The site addressed here, on a PIN domain-containing protein from Hyphomicrobiales, posed a problem of mixed chemistry. Its helices and loops placed hydrophobic side chains among arginines, acidic residues and exposed backbone groups, so a binder had to cover the greasy parts without leaving their polar neighbours cut off from water and unpaired. The binder was a nanobody (VHH), and each design added script-chosen substitutions to the template, meaning the best design up to that point.

Target sequence: MIGIDTNVLLRWLVDAGTIDDAPDQTHVVEDLILHSEEQFFVNHIVIAETIWVLRNRMGQKKTIIRDIIERILHAANVTVLDPDSVSSALNSFLNYPGDYSDHLIGEVNRKNGCRTTMTFDKAASKSPNFSELQR

Starting nanobody: QWQLVESGGGLVQAGGSLRLSCTASGFTVSLFLMGWYRQTAGNEREWVAFISSAGRTNYADSVKGRFTISRDNAKNTVYLQMNSLKPEDTAVYYCAALDFDDGHRLHWGQGTPVTVSS

Here is the predicted structure of the unmutated complex.
Amino acid sequence: MIGIDTNVLLRWLVDAGTIDDAPDQTHVVEDLILHSEEQFFVNHIVIAETIWVLRNRMGQKKTIIRDIIERILHAANVTVLDPDSVSSALNSFLNYPGDYSDHLIGEVNRKNGCRTTMTFDKAASKSPNFSELQR
Amino acid sequence: QWQLVESGGGLVQAGGSLRLSCTASGFTVSLFLMGWYRQTAGNEREWVAFISSAGRTNYADSVKGRFTISRDNAKNTVYLQMNSLKPEDTAVYYCAALDFDDGHRLHWGQGTPVTVSS
Repeated sequence: MIGIDTNVLLRWLVDAGTIDDAPDQTHVVEDLILHSEEQFFVNHIVIAETIWVLRNRMGQKKTIIRDIIERILHAANVTVLDPDSVSSALNSFLNYPGDYSDHLIGEVNRKNGCRTTMTFDKAASKSPNFSELQR
Repeated sequence: QWQLVESGGGLVQAGGSLRLSCTASGFTVSLFLMGWYRQTAGNEREWVAFISSAGRTNYADSVKGRFTISRDNAKNTVYLQMNSLKPEDTAVYYCAALDFDDGHRLHWGQGTPVTVSS
């Protein structure tokens, strides 16, 4: 099993055309990965950085980003760390303001027994996972 | 060392067409994600289009079907063909290269102004 970093994942997504608005672009990612006999591992930092670049450098809509990450989550030879937290964070990212990383923080904390996550961030506090700190 | 020089901006009537060019020096455009962005007064730069090293293209919804990004590797140049122009397309247009190996930094040109009159 080989870990891949953000630059490798982004290059694969871009070269495979998965960022196109066509829904079948995920098959191209799977085909590219399936030509390898190796299994790949993607951690939380790589997913969060990939989403950030797609959103803030490449101007992609949240729904397109969700579709891209969902296809990675279902790729046969790719293992994503804690895929349930990633899926939940994607849903929060679509439904509430705030960056994907904020929503991942909230989901991972809840999964580990936190009843809430405290934040000064007004945007993130719109999610039920967070409580805004008042000064 | 890296330079991007935009050209082809100007004044055009609504419904008209304009072709922007972006010539690179210091790097090979076909090895990078190349894009066009635009900025109106008082707003942040917005993404318009990109072309990948593999030649895949993507467009913002506001320009789909009207704008076409393309690349001429022999000239080390990226183009933006803008058709059916609207007054809302009035902006300064910037060429950019996304460098995945340098913190995902965008390398910008100086920009070329486009004005679409009604």

All structures and binding outcomes were in silico predictions from a model, not measurements. Residues were numbered sequentially along each chain, not by an antibody scheme.

## Design 1: L31D/R56Y

In the starting nanobody, L31 in CDR1 only grazed target R11, while R56 in CDR2 rested against target A16. Replacing both was predicted to be harmless but no help, and the template stayed as it was. D31 remained at the margin of R11, and Y56 spread across target D15, A16 and G17. The new acid formed no salt bridge with the arginine, and the wider reach of the ring brought the pair no net gain.

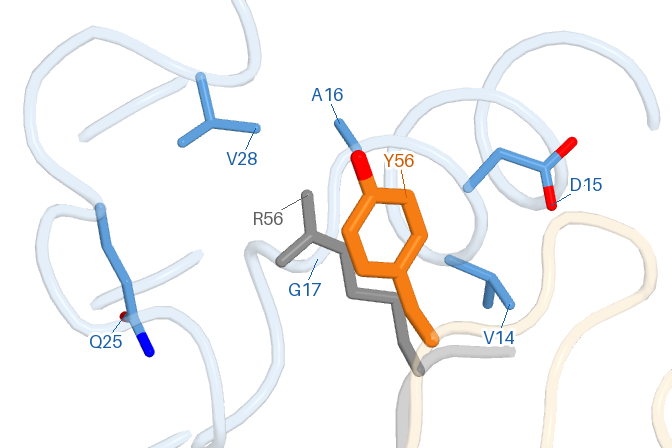
R56Y beside target D15, A16 and G17, with the old side chain in gray, the new one in orange and target residues in blue. Each close-up shows one of several predicted models, with close polar atoms joined by dashes; the discussion ignores those that don't recur across predictions.

## Design 2: F100Y

F100 in CDR3 lay against target N7, L10 and R11, and its backbone was hydrogen-bonded to N7. The tyrosine version underperformed in silico and was dropped. The model could not place it reliably, so its contacts were unknown. Since the substitution added only a hydroxyl, the tip of the ring may have had too little room, or no partner, for a polar group.

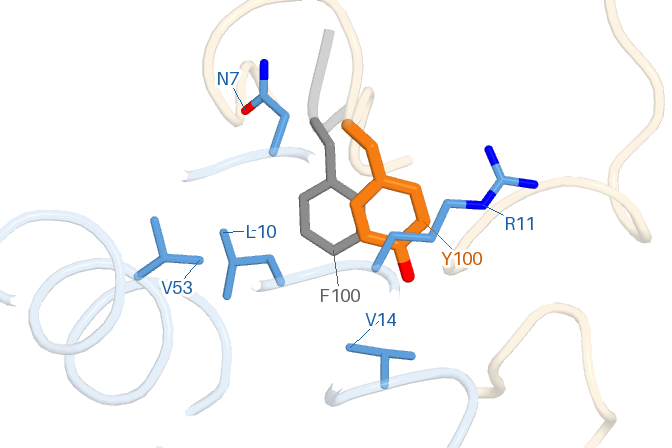
F100Y with target N7, L10, R11, V14 and V53.

## Design 3: L98R

This substitution put an arginine in place of CDR3 residue L98, which touched target R57 and M58. It was predicted to impair binding severely and was not kept. No trustworthy arrangement of the complex emerged. A plausible cause was that a hydrophobic contact with M58 had been exchanged for a positive charge next to the target's own R57.

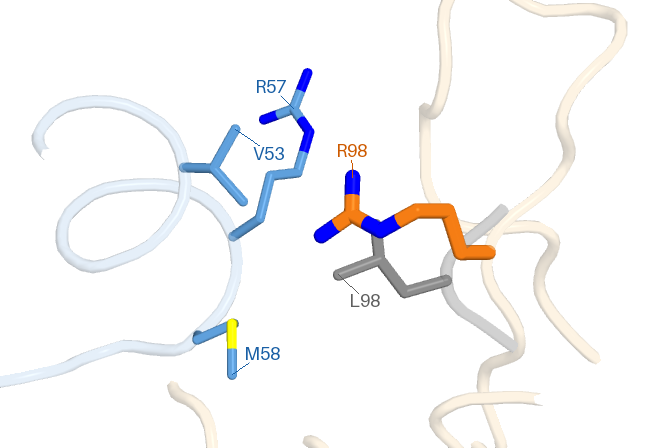
L98R laid onto the earlier design's pose, near target V53, R57 and M58.

## Design 4: D101Y

D101 in CDR3 made only glancing contact with target N7. With tyrosine there, the nanobody was less likely to bind, by the model, and the starting sequence remained the template. The variant's position on the target was uncertain, and so slight an original contact did not explain the loss. The aspartate may have mattered for the shape of the loop or for its charge.

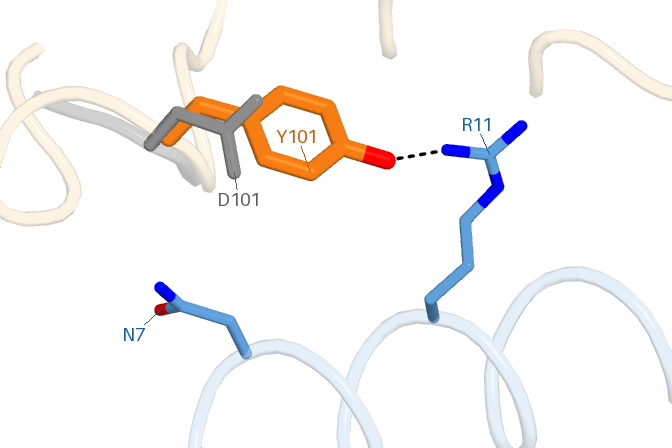
D101Y with target N7 and R11.

## Design 5: R56V/N58Y

Two CDR2 residues changed together. R56 had touched target A16, and N58 had lain against target I19 and D20 while hydrogen-bonding to the backbone of I19. The pair was predicted to strengthen binding, and this design became the template.

V56 now sat against target D15. Y58 hydrogen-bonded to the backbone of target V14 and G17 and made contact with V14, G17, I19 and D20. Elsewhere in the binder, the backbone of A54 gained a hydrogen bond to target D15, F100 reached target V14, and K64 moved its salt bridge from target D21 to D20. Tyrosine probably suited this stretch because it could cover nonpolar side chains and also pair with exposed backbone, although the gain could not be assigned to either substitution alone.

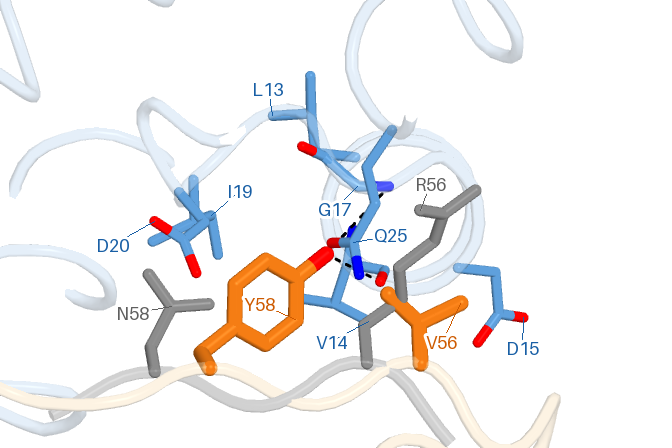
R56V/N58Y with target V14, D15, G17, I19 and D20.

## Design 6: V56R/L106Y

V56, which contacted target D15, reverted to arginine, and CDR3 residue L106, which leaned on target R57, became tyrosine. This design underperformed the new template in silico by a wide margin and was discarded. R56 covered target D15, A16 and G17, while Y106 kept the contact with R57 and added a hydrogen bond to its backbone. These richer contacts did not account for the drop, and the shares of the two substitutions could not be separated.

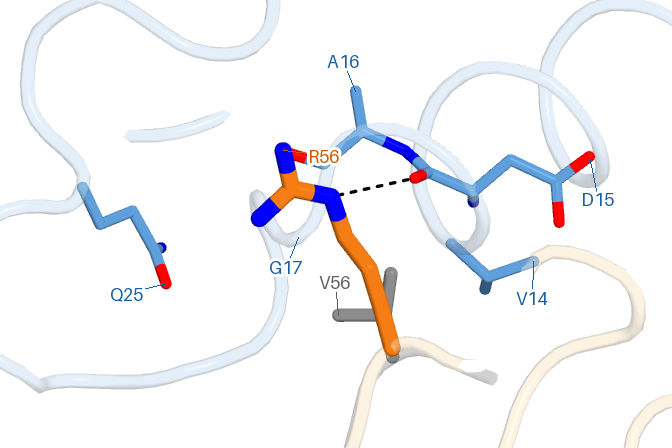
V56R with target D15, A16 and G17.

## Design 7: F100I/D101M

In the template, F100 touched target N7, L10, R11 and V14 and bonded to N7 through its backbone, while its neighbour D101 just brushed N7 and R11. The model predicted that the double substitution would weaken binding greatly, so both original residues stayed.

I100 still met N7, L10 and R11 but no longer V14, and the backbone hydrogen bond to N7 passed to M101, which also lay against that residue. Framework residue W47 lost its contacts with target G59 and Q60. Together these changes suggested that the loop had shifted and the nanobody had tilted, whether because of the β-branched isoleucine, the missing aspartate or both.

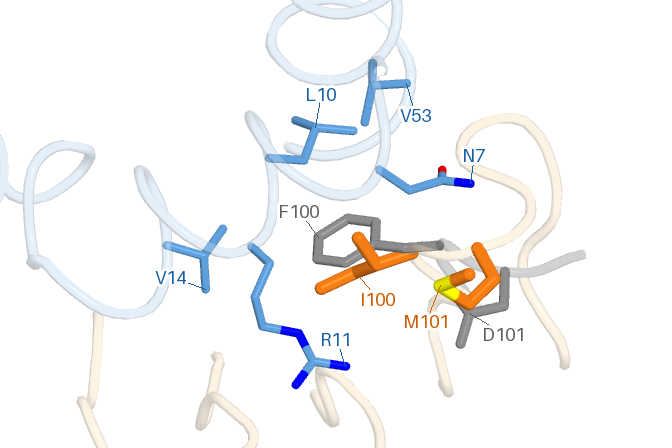
F100I/D101M with target N7, L10, R11 and V14.

## Design 8: Y58M

Methionine replaced binder Y58, which had spanned target V14, G17, I19 and D20 and hydrogen-bonded to the backbone there. Predicted binding was essentially unchanged, and the template kept its tyrosine. The new methionine touched target V14 and I19 without the hydrogen bonds. Binder L33 gained contact with V14, while W47 lost target G59 and L98 lost target R57. The tyrosine's hydrogen bonds therefore seemed dispensable, and covering V14 and I19 may have been the main job of this position.

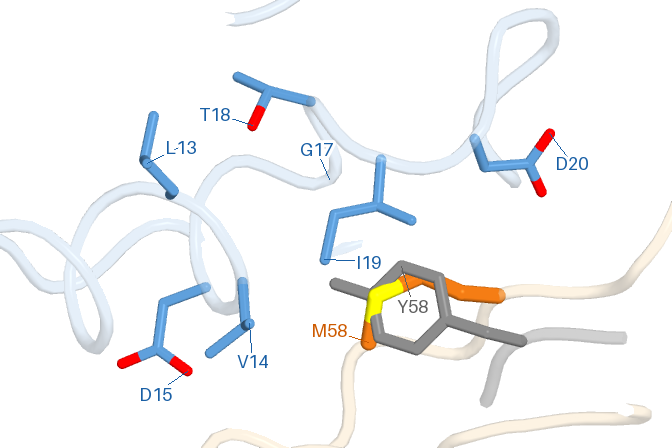
Y58M with target V14, G17, I19 and D20.

## Design 9: A54H/D101Q

A54 in CDR2 lay against target D15 and bonded to it through its backbone, and D101 sat at the fringe of target N7 and R11. Changing the two was predicted to be harmful, and neither substitution was carried forward. H54 still touched D15 and hydrogen-bonded to it, while Q101 scarcely reached N7. Binder K64 gained a salt bridge with target D21, but F100 lost contact with R11. Removal of the aspartate was a reasonable suspect, given D101Y, though the histidine could not be excluded.

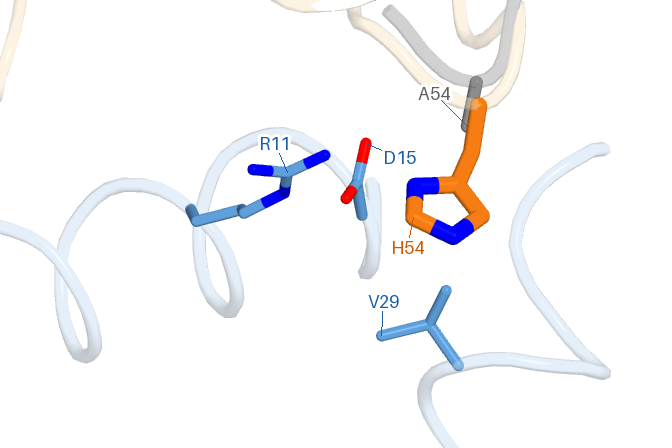
A54H with target R11, D15 and V29.

## Design 10: V56G

This substitution removed the side chain of binder V56, which had rested on target D15. By the model, the glycine variant was less likely to bind, so valine was retained. G56 made no lasting contact with the target, and the backbone hydrogen bond from binder A54 to D15 disappeared too. Glycine probably both took away a contact and made the CDR2 loop more flexible.

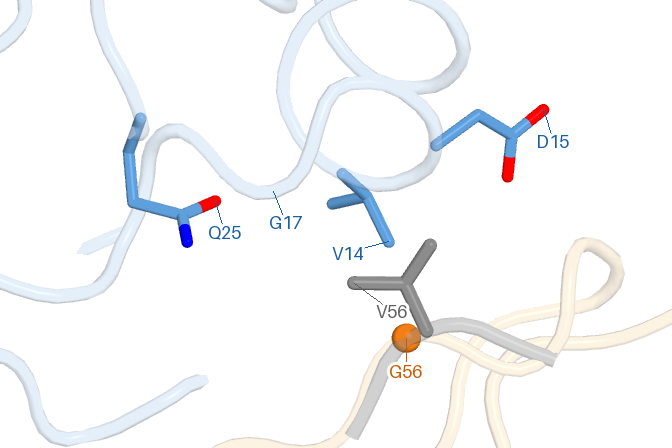
V56G with target V14, D15, G17 and Q25.

## Design 11: F50Q/Y58L

Two aromatic residues of CDR2 were replaced: F50, which sat against target M58, and Y58, which engaged target V14, G17, I19 and D20. Binding was predicted to be much weaker, and the design was set aside. The model found no dependable placement for it. Because position 58 had tolerated methionine, suspicion fell more on the polar glutamine facing the target's methionine, although the branched leucine might also have fitted poorly.

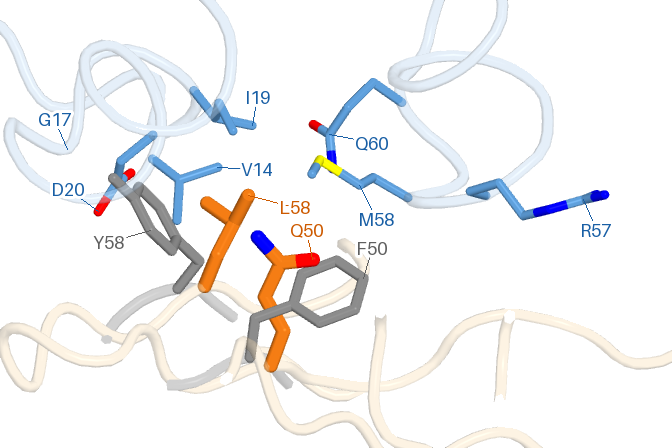
F50Q/Y58L with target V14, G17, I19, D20 and M58.

## Design 12: A54R

Binder A54, with its contact and backbone hydrogen bond to target D15, was this time changed on its own. The arginine variant performed on a par with the template in silico and did not replace it. R54 lay against D15 but formed neither that hydrogen bond nor a salt bridge, and binder K64 lost its salt bridge with target D20. The position evidently had room for a long side chain, but placing opposite charges close together gave no predicted advantage.

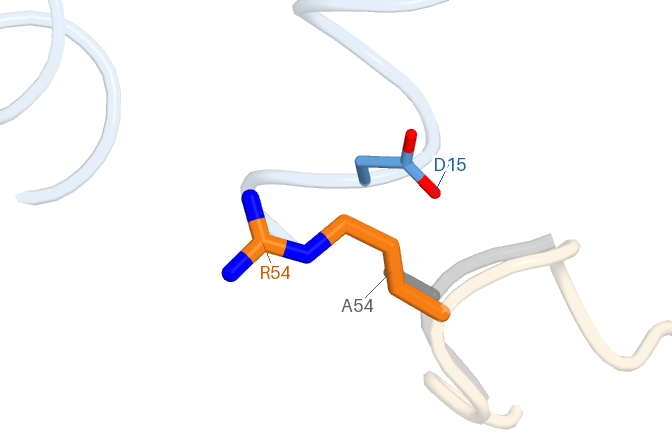
A54R with target D15.

## Design 13: S53I/F100L

S53 in CDR2 was hydrogen-bonded to target R11 and D15, and F100 covered target N7, L10, R11 and V14. The combined substitution was predicted to be neutral, leaving the template unchanged. I53 lay against R11 and bonded to D15 through its backbone. L100 had a smaller footprint, on L10, but preserved the backbone hydrogen bond to N7. An aromatic ring thus appeared unnecessary at position 100, at least alongside I53, although a gain at one site could have masked a loss at the other.

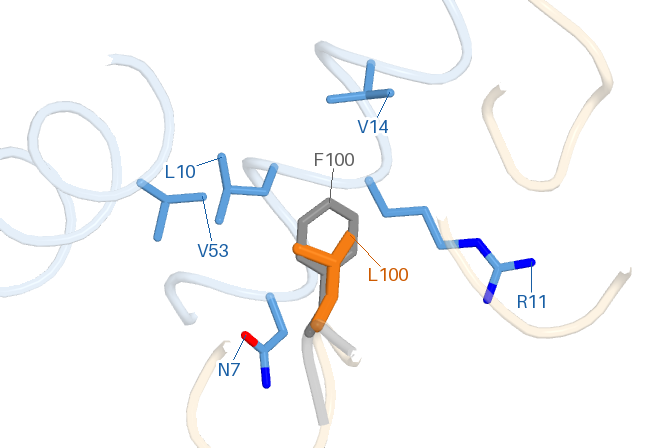
F100L with target N7, L10, R11 and V14.

## Design 14: F50V

Binder F50, whose ring contacted target M58, was shortened to valine. The substitution was predicted to impair binding and was rejected. V50 hardly reached M58, and other binder residues lost contacts as well: L98 with M58, F100 with target V14, and K64 its salt bridge with target D20. Hydrophobic character alone seemed insufficient here, and the bulk of the ring probably helped seat the nanobody around the methionine.

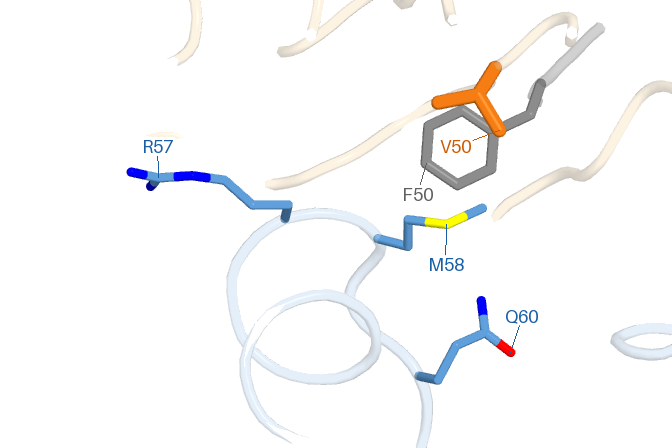
F50V with target R57, M58 and Q60.

## Design 15: L33F/L106W

Two binder leucines became aromatic: L33 in CDR1, which touched target M58, and L106 in CDR3, which touched target R57. The result was far less likely to bind, by the model, and the leucines were kept. No reliable structure of the complex was obtained. One or both larger rings may have crowded the space around R57 and M58, a reading consistent with the earlier design containing L106Y, although neither position was tested alone.

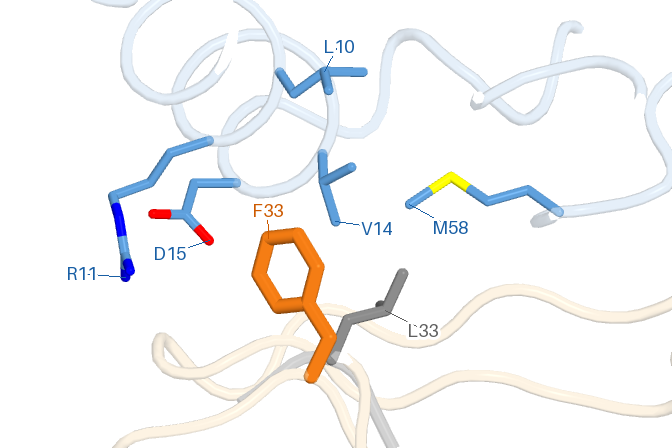
L33F with target L10, R11, V14, D15 and M58.

## Design 16: H104F

H104 in CDR3 lay against target T6 and V53 and hydrogen-bonded to target N7, while its backbone bonded to target R57. With phenylalanine there, the design outperformed the template in silico and took its place.

F104 gave up the hydrogen bond to N7 but kept the one to R57, and its ring contacted target T6, N7, L10, E49 and V53. The larger, less polar ring probably filled the space between these helical residues better. That apparently outweighed two side effects: binder F100 lost contact with target V14, and binder D61 came close to the like-charged target D21.

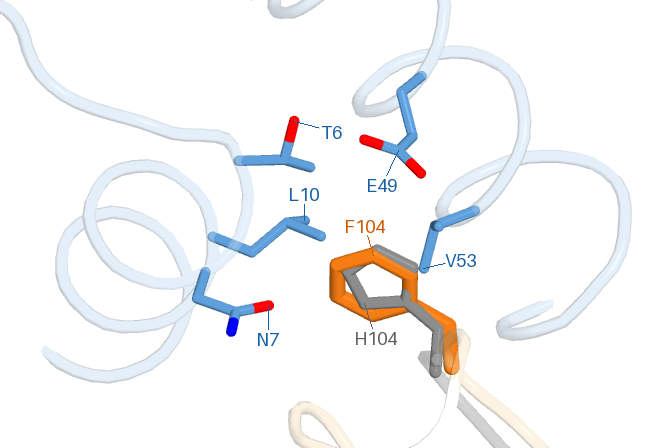
H104F with target T6, N7, L10, E49 and V53.

## The resulting nanobody

The best design overall was design 16, which carried R56V/N58Y/H104F. It far outperformed the starting nanobody in silico, and the model was moderately confident in its interface.

Final sequence: QWQLVESGGGLVQAGGSLRLSCTASGFTVSLFLMGWYRQTAGNEREWVAFISSAGVTYYADSVKGRFTISRDNAKNTVYLQMNSLKPEDTAVYYCAALDFDDGFRLHWGQGTPVTVSS

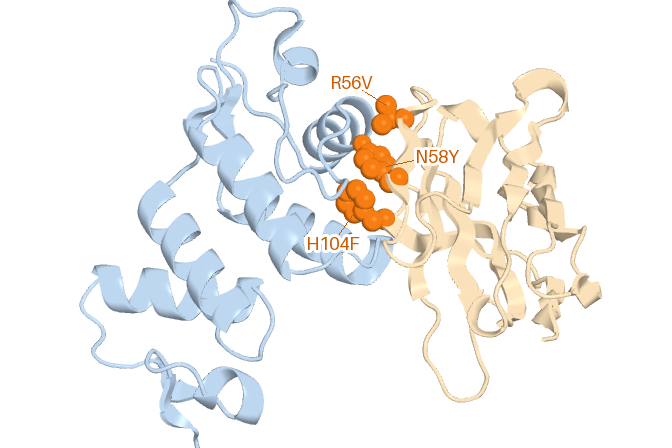
The whole final complex, with the target in pale blue, the binder in pale orange and the side chains that differ from the start as orange spheres.

## What the predictions favored

Around target R57 and M58, the predictions favored a hydrophobic cluster of binder L33, F50, L98 and L106, supported by a hydrogen bond from framework Y37 to the backbone of R57. Position 50 did best with a large ring, and the others with their original leucines. Against the helical surface bearing target N7, L10 and V53, the model preferred phenylalanine at 104 and a nonpolar residue at 100 that kept its backbone bonded to N7, either phenylalanine or, alongside I53, leucine. Along target V14 to D20, it favored valine at 56 with tyrosine or methionine at 58, long enough to cover V14 and I19.

The predictions argued against arginine at 98, tyrosine at 100, glycine at 56 and a small side chain at 50. Every design that replaced D101 or put an aromatic residue at 33 or 106 also underperformed in silico, though most of that evidence came from paired substitutions. Extra hydrogen bonds and nearby opposite charges were poor guides to predicted binding, and this target responded best to nonpolar surface sized to the space available.